Interviewer: What surface does this minibinder cover on nucleoid-associated protein EDE15_0367?

The target is: MDFSDLGKMKEMMGQARQMQEQMERKLSETVVEASSGGGVVTVRMNGKKEVLRLKIEASAIGSAGSDLELLEDLITAAVNEAGRRADEAIKASVAGMMGGLGLPDLPGLR

The starting binder is: SPLAEWRRSMARGMREVIESLERKLRSAQRRGAPRAEVERLKSDTKESKAMFKEFLVNSKVLVARYDGAIERRDANMRAAGRDPDAAANN

Predicted structure:
Amino acid sequence: MDFSDLGKMKEMMGQARQMQEQMERKLSETVVEASSGGGVVTVRMNGKKEVLRLKIEASAIGSAGSDLELLEDLITAAVNEAGRRADEAIKASVAGMMGGLGLPDLPGLR
Amino acid sequence: SPLAEWRRSMARGMREVIESLERKLRSAQRRGAPRAEVERLKSDTKESKAMFKEFLVNSKVLVARYDGAIERRDANMRAAGRDPDAAANN
């Protein structure tokens, strides 16, 4: 019966699954953006570190035919900066989610 | 980290439930309890252990993701000459 030990286990597992789902949603929904070259390259990235969009302005394409290394450097810079912003956003999102908890007490059975 | 502490607390609680089930199973076996009761306790113990294993696997990934982000942020701040504990900014 669910008032038994198995019931407590199922309740605790349910709470754990909810926490996991909330975290995954928050990471996916948290989006950051970074640019390099004055906006020539723009990267959008979520909290899971997935690149959602890489945009290169048409002006770079004309220049890139003669300076591919510069374009590669701009892409690298935008991706790395987006990654730093994602790390900051992850901390903020998780802190907000965990903020009322402080240090976790004995969860699940209250 | 708060997530790692949460994981430890949940794991402790789940282990306590499993230990209680194992004690009840041993007691039922010693008493010669009805077969249906013994089989129910065996089934509950097996199911609880499976849930616990699933929790440990999934929560480890979750903690690693969060702690990894914090570690990278702190390293970035130190490279920029800043205090990641934010105490220097308070």

Designer: Its two helices cover a methionine-rich helical stretch near the target's N-terminus, with charged residues along the edges, and reach a hydrophobic patch later in the chain. All structures and outcomes here are computed predictions, with no laboratory measurement behind them.

Interviewer: The first candidate changes binder glycine 13 to lysine and serine 20 to asparagine. The glycine grazes target Met12, and the serine hydrogen-bonds to target Asp5. What happens?

Designer: It scores level with the parent, meaning the best design so far, so neither substitution is kept. The lysine only brushes target Met12 and Leu106, the asparagine preserves the hydrogen bond, and binder Pro2 meets target Met98.

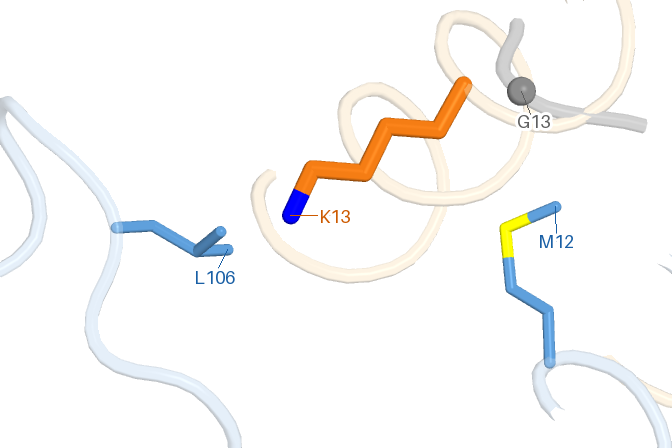
Glycine 13 to lysine, with the old residue gray, the new orange, and target Met12 and Leu106 blue. Throughout, dashed lines are the polar contacts of just the one model drawn; the description keeps to bonds found in a majority of the models.

Interviewer: What about arginine 72 to tyrosine, where the arginine has no lasting contact with the target?

Designer: The predicted effect is neutral. Tyrosine finds no steady partner either, which probably explains it, and the parent stays.

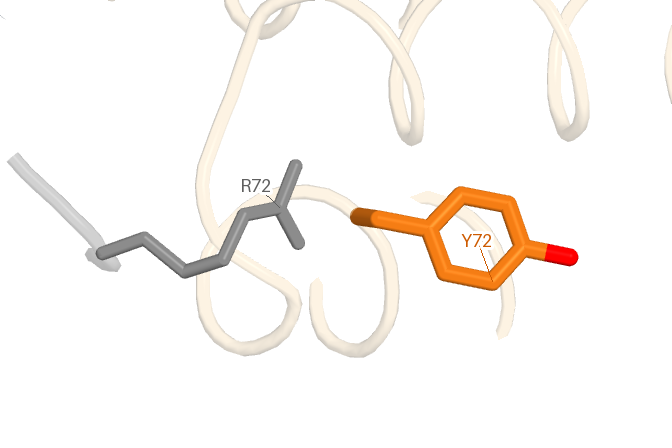
Arginine 72 to tyrosine, with the old binder overlaid on the new pose and no target residue near enough to draw.

Interviewer: Next come valine 17 to alanine and arginine 65 to glutamine. The valine rests against target Asp5 and Met9, while the arginine skims target Leu27.

Designer: Together they make little predicted difference and are dropped. Alanine retains only Met9, and glutamine still skims Leu27. Binder Ala69 and Arg73 gain contacts with target Asp87 and Glu88, respectively, perhaps offsetting the loss.

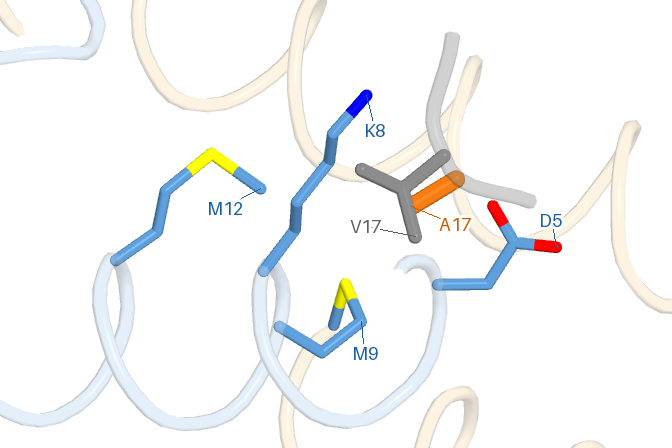
Valine 17 to alanine, beside target Asp5, Lys8, Met9 and Met12.

Interviewer: And serine 20 to arginine with isoleucine 70 to tyrosine? The serine bonds to target Asp5, and the isoleucine has no regular partner.

Designer: This candidate scores alongside the parent, which stays. Arginine forms a salt bridge with Asp5, and tyrosine remains unengaged. One polar link seems as useful as the other, and new contacts from binder Pro2 to target Met98 and binder Met10 to target Ala16 bring no evident benefit.

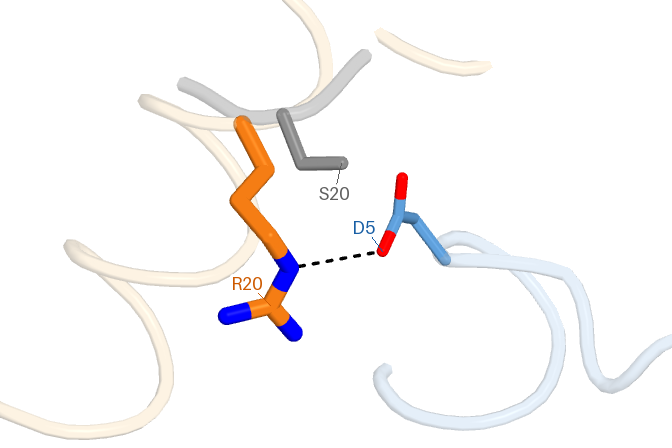
Serine 20 to arginine, beside target Asp5.

Interviewer: In the binder's second helix, Tyr66 lies against target Ile90 and Val94. How does tyrosine 66 to isoleucine fare?

Designer: It scores above the parent and replaces it. Isoleucine keeps Val94 and trades Ile90 for target Leu27, linking two stretches of the target. A compact, branched hydrocarbon may fit there more easily than a long ring with a hydroxyl. Elsewhere, binder Met10 meets target Leu106, binder Ala69 meets target Asp87, and binder Lys24 forms a salt bridge with target Asp2.

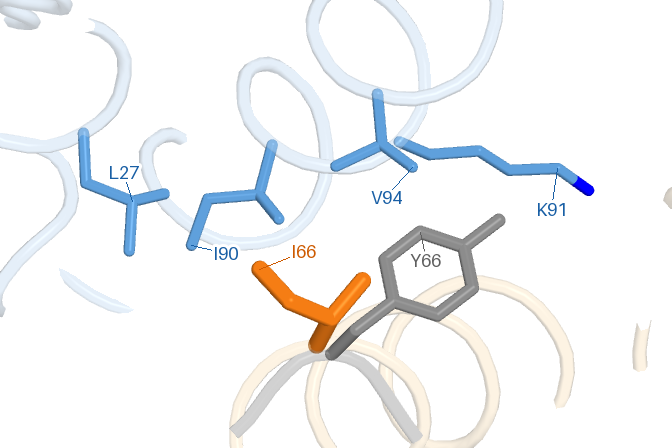
Tyrosine 66 to isoleucine, among target Leu27, Ile90, Lys91 and Val94.

Interviewer: Further along, binder Arg73 touches target Asp87, Glu88 and Lys91, with its charge close to the lysine's. What does arginine 73 to alanine do?

Designer: It is predicted to stabilize the complex and is carried forward. Alanine touches the same residues, so the likely benefit is relief from repulsion between positive charges. Binder Ile18 also reaches target Met9, and Arg82, in a binder loop, forms a salt bridge with target Glu88.

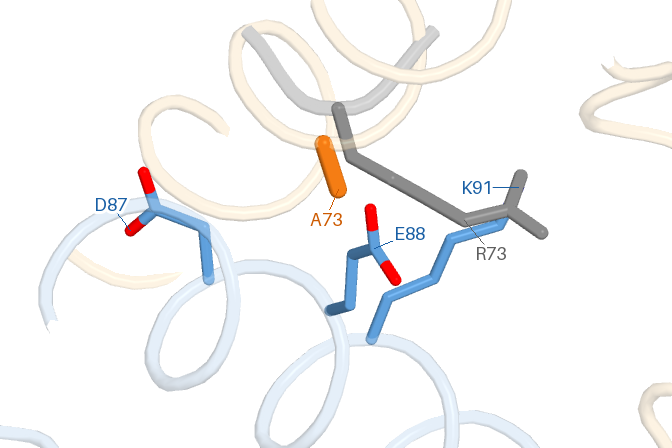
Arginine 73 to alanine, facing target Asp87, Glu88 and Lys91.

Interviewer: Binder Glu54 leans on target Met13 and makes a salt bridge with target Arg17. What about glutamate 54 to aspartate?

Designer: The candidate is a comparable predicted binder, and glutamate stays. The shorter side chain loses both interactions, which suggests that neither is essential alone.

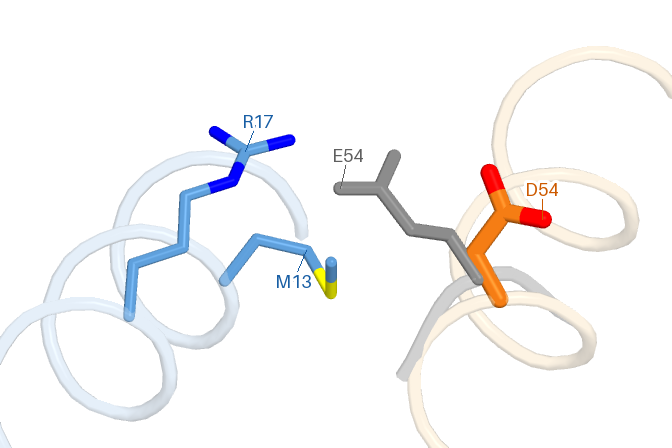
Glutamate 54 to aspartate, with target Met13 and Arg17.

Interviewer: Now serine 20 to asparagine comes alone, at the hydrogen bond to target Asp5.

Designer: Its predicted effect is negligible, and serine remains. This time asparagine only grazes Asp5, so that hydrogen bond appears to contribute little.

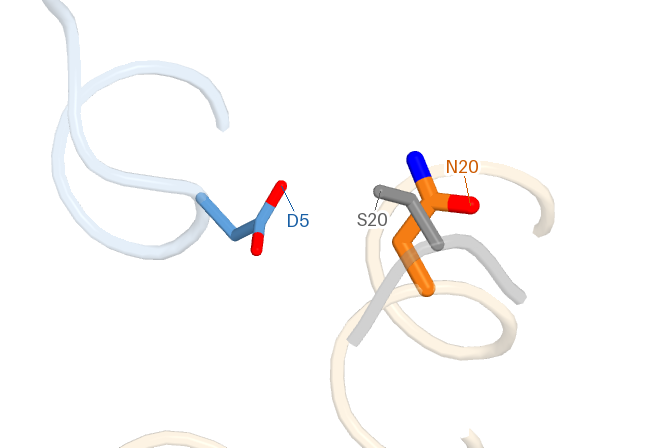
Serine 20 to asparagine, near target Asp5.

Interviewer: In the binder's first helix, Ile18 contacts target Met9. How does isoleucine 18 to methionine compare?

Designer: It scores about the same and is set aside. The new methionine makes only glancing contact with Met9, perhaps tolerated because other binder side chains also cover that residue.

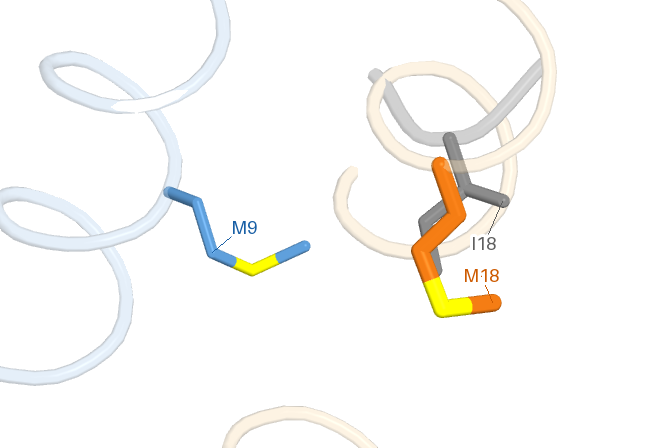
Isoleucine 18 to methionine, near target Met9.

Interviewer: Binder Trp6 lies across target Ala16 and Met19. What follows from tryptophan 6 to isoleucine?

Designer: The prediction hardly moves, so tryptophan stays. Isoleucine touches target Met19 and Met98 but gives up Ala16. Binder Pro2, Met10 and Ile18 also lose their respective contacts with target Met98, Met12 and Met9. The contacts do not explain why these losses cost so little.

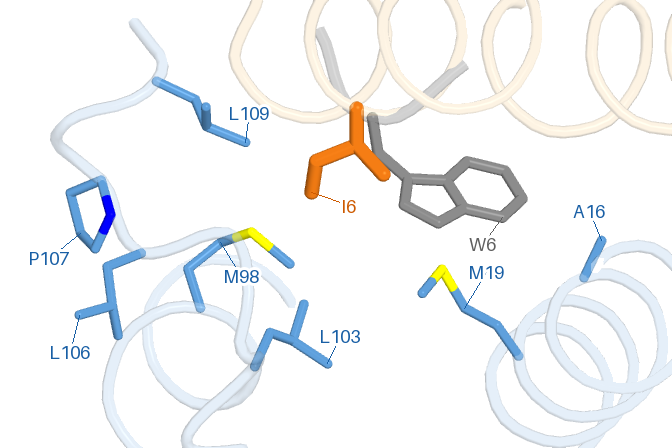
Tryptophan 6 to isoleucine, with target residues including Ala16, Met19 and Met98.

Interviewer: Take leucine 62 to methionine together with alanine 69 to isoleucine. The leucine meets target Gln20 and Met23, and the alanine meets target Asp87 and Ile90.

Designer: That gives a better predicted binder, which becomes the parent. Methionine keeps the leucine's partners and adds target Met19, isoleucine keeps the alanine's partners, and binder Ile66 now reaches target Met23. Methionine's flexible reach and isoleucine's extra bulk may fill the interface more fully, but neither substitution can be credited separately.

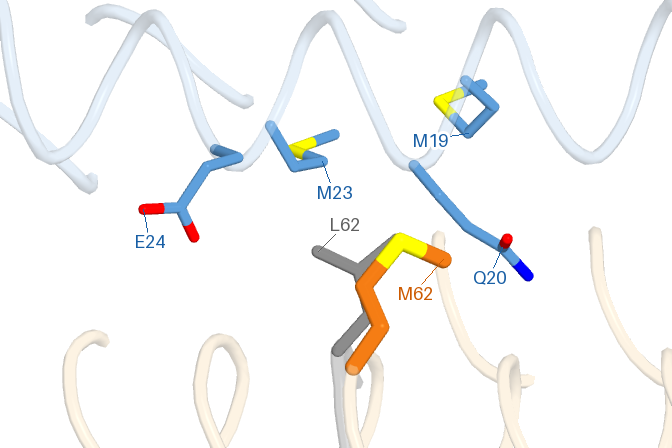
Leucine 62 to methionine, against target Met19, Gln20, Met23 and Glu24.

Interviewer: What about lysine 24 to asparagine with glutamate 54 to phenylalanine? The lysine pairs with target Asp5, while the glutamate pairs with target Arg17 and touches target Met13.

Designer: The combined predicted effect is neutral, and neither is retained. Asparagine just brushes Asp5, and phenylalanine keeps only Met13. Both salt bridges disappear, as does one between binder Glu47 and target Lys10, suggesting that these charge pairs are secondary.

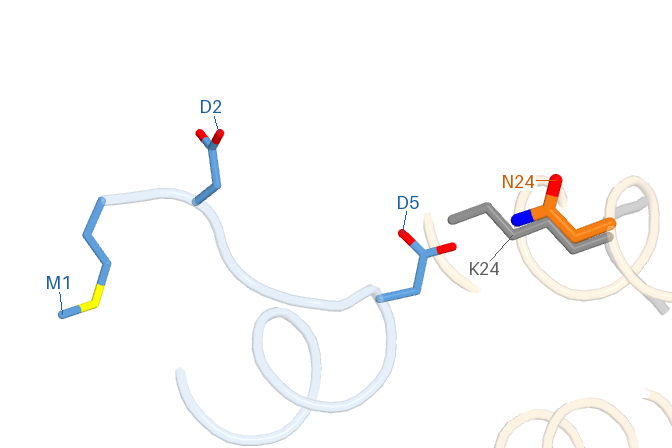
Lysine 24 to asparagine, near target Met1, Asp2 and Asp5.

Interviewer: In the parent, binder Glu47 has that bridge and also rests on target Leu6. How does glutamate 47 to methionine score?

Designer: About level, so the parent stands. Methionine keeps the Leu6 contact without the bridge, again hinting that the charge is dispensable.

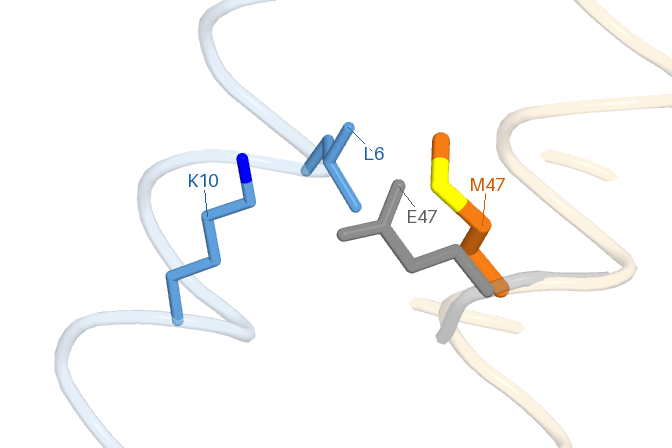
Glutamate 47 to methionine, beside target Leu6 and Lys10.

Interviewer: Near the binder's N-terminus, Pro2 sits against target Met98. And proline 2 to leucine?

Designer: It is predicted neither to stabilize nor to destabilize the complex, and proline stays. Leucine meets the same methionine, so either nonpolar side chain seems adequate.

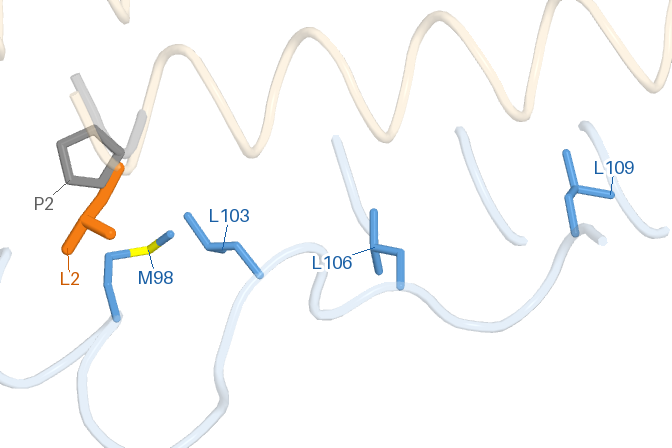
Proline 2 to leucine, with target Met98, Leu103, Leu106 and Leu109.

Interviewer: Binder Met77 touches target Glu88. What happens with methionine 77 to glutamate?

Designer: The candidate roughly matches the parent's score and is not kept. Glutamate gains a salt bridge with target Lys91 but lies against the negatively charged Glu88, so attraction and repulsion may cancel.

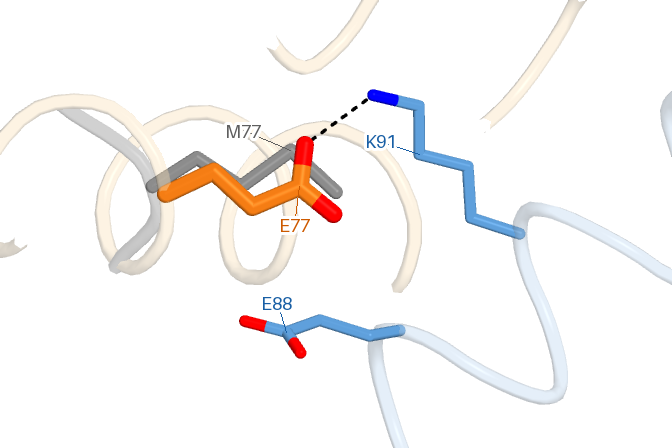
Methionine 77 to glutamate, beside target Glu88 and Lys91.

Interviewer: In the second helix, binder Phe55 covers target Met13 and Ala16. What about phenylalanine 55 to arginine?

Designer: It scores below the parent, so phenylalanine stays. Arginine keeps both contacts and hydrogen-bonds to target Gln20, but brings a positive charge close to target Arg17. Binder Glu54 also loses its hold on target Met13 and Arg17. Since aspartate at position 54 gives those up without a predicted penalty, the likelier causes are repulsion and a charge placed on a nonpolar patch.

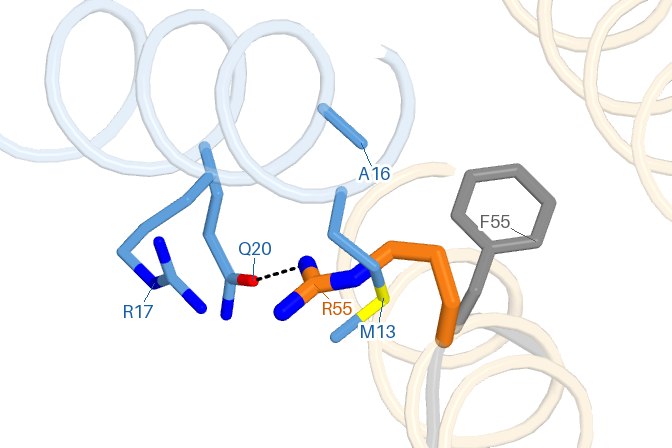
Phenylalanine 55 to arginine, among target Met13, Ala16, Arg17 and Gln20.

Interviewer: Binder Asp44 lies against target Leu6. Does aspartate 44 to glutamate change anything?

Designer: The predicted effect is negligible, leaving the parent in place. Glutamate has the same charge and the same partner, and its extra length apparently adds nothing.

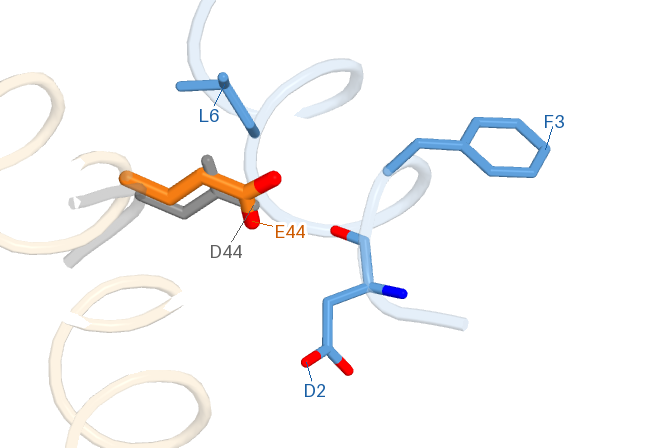
Aspartate 44 to glutamate, near target Asp2, Phe3 and Leu6.

Interviewer: In this parent, binder Trp6 spans target Ala16, Met19 and Met98. How does tryptophan 6 to leucine fare?

Designer: It is a similar predicted binder and is not adopted. Leucine holds only Met19, and binder Met10 shifts from target Met12 to Met19. Binder Met62 loses target Met19, and binder Ile66 loses target Met23. As with isoleucine, a smaller hydrophobic residue seems sufficient here. The result also cautions against crediting those two lost contacts for the earlier gain.

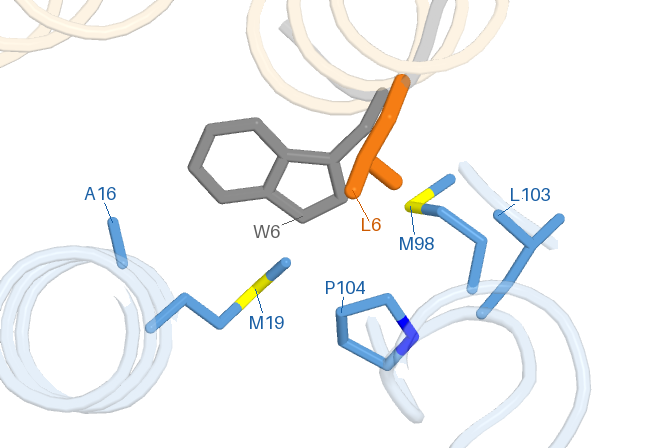
Tryptophan 6 to leucine, with target Ala16, Met19, Met98, Leu103 and Pro104.

Interviewer: Which design comes out best overall?

Designer: The one combining tyrosine 66 to isoleucine, arginine 73 to alanine, leucine 62 to methionine and alanine 69 to isoleucine. It scores far above the start, and its interface is predicted with confidence.

Its sequence is: SPLAEWRRSMARGMREVIESLERKLRSAQRRGAPRAEVERLKSDTKESKAMFKEFLVNSKVMVARIDGIIERADANMRAAGRDPDAAANN

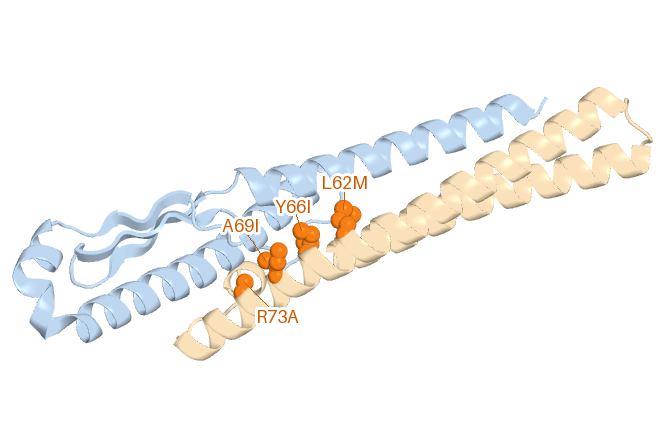
The final complex, with the target pale blue, the binder pale orange and side chains that differ from the start as orange spheres.

Interviewer: So what does this target want from a binder?

Designer: The predictions favor well-fitted nonpolar side chains along its methionine-rich face. Binder Met10, Met14, Val17, Met51 and Phe55 cover the stretch from target Met9 to Ala16, although those binder methionines are never varied, so their importance is inferred from contacts. Binder position 6 accepts tryptophan, leucine or isoleucine against target Met19.

The predicted gains all come from the binder's second helix. They favor a branched hydrophobic residue at 66 against target Leu27 and Val94, methionine at 62 together with isoleucine at 69, and a small, uncharged residue at 73 beside target Lys91.

The polar contacts at binder positions 20, 24, 47 and 54 appear replaceable, and a new salt bridge does not guarantee a predicted gain. What the predictions argue against is tyrosine at 66 and positive charge facing the target's own, as with arginine at 55 near target Arg17 or at 73 near target Lys91.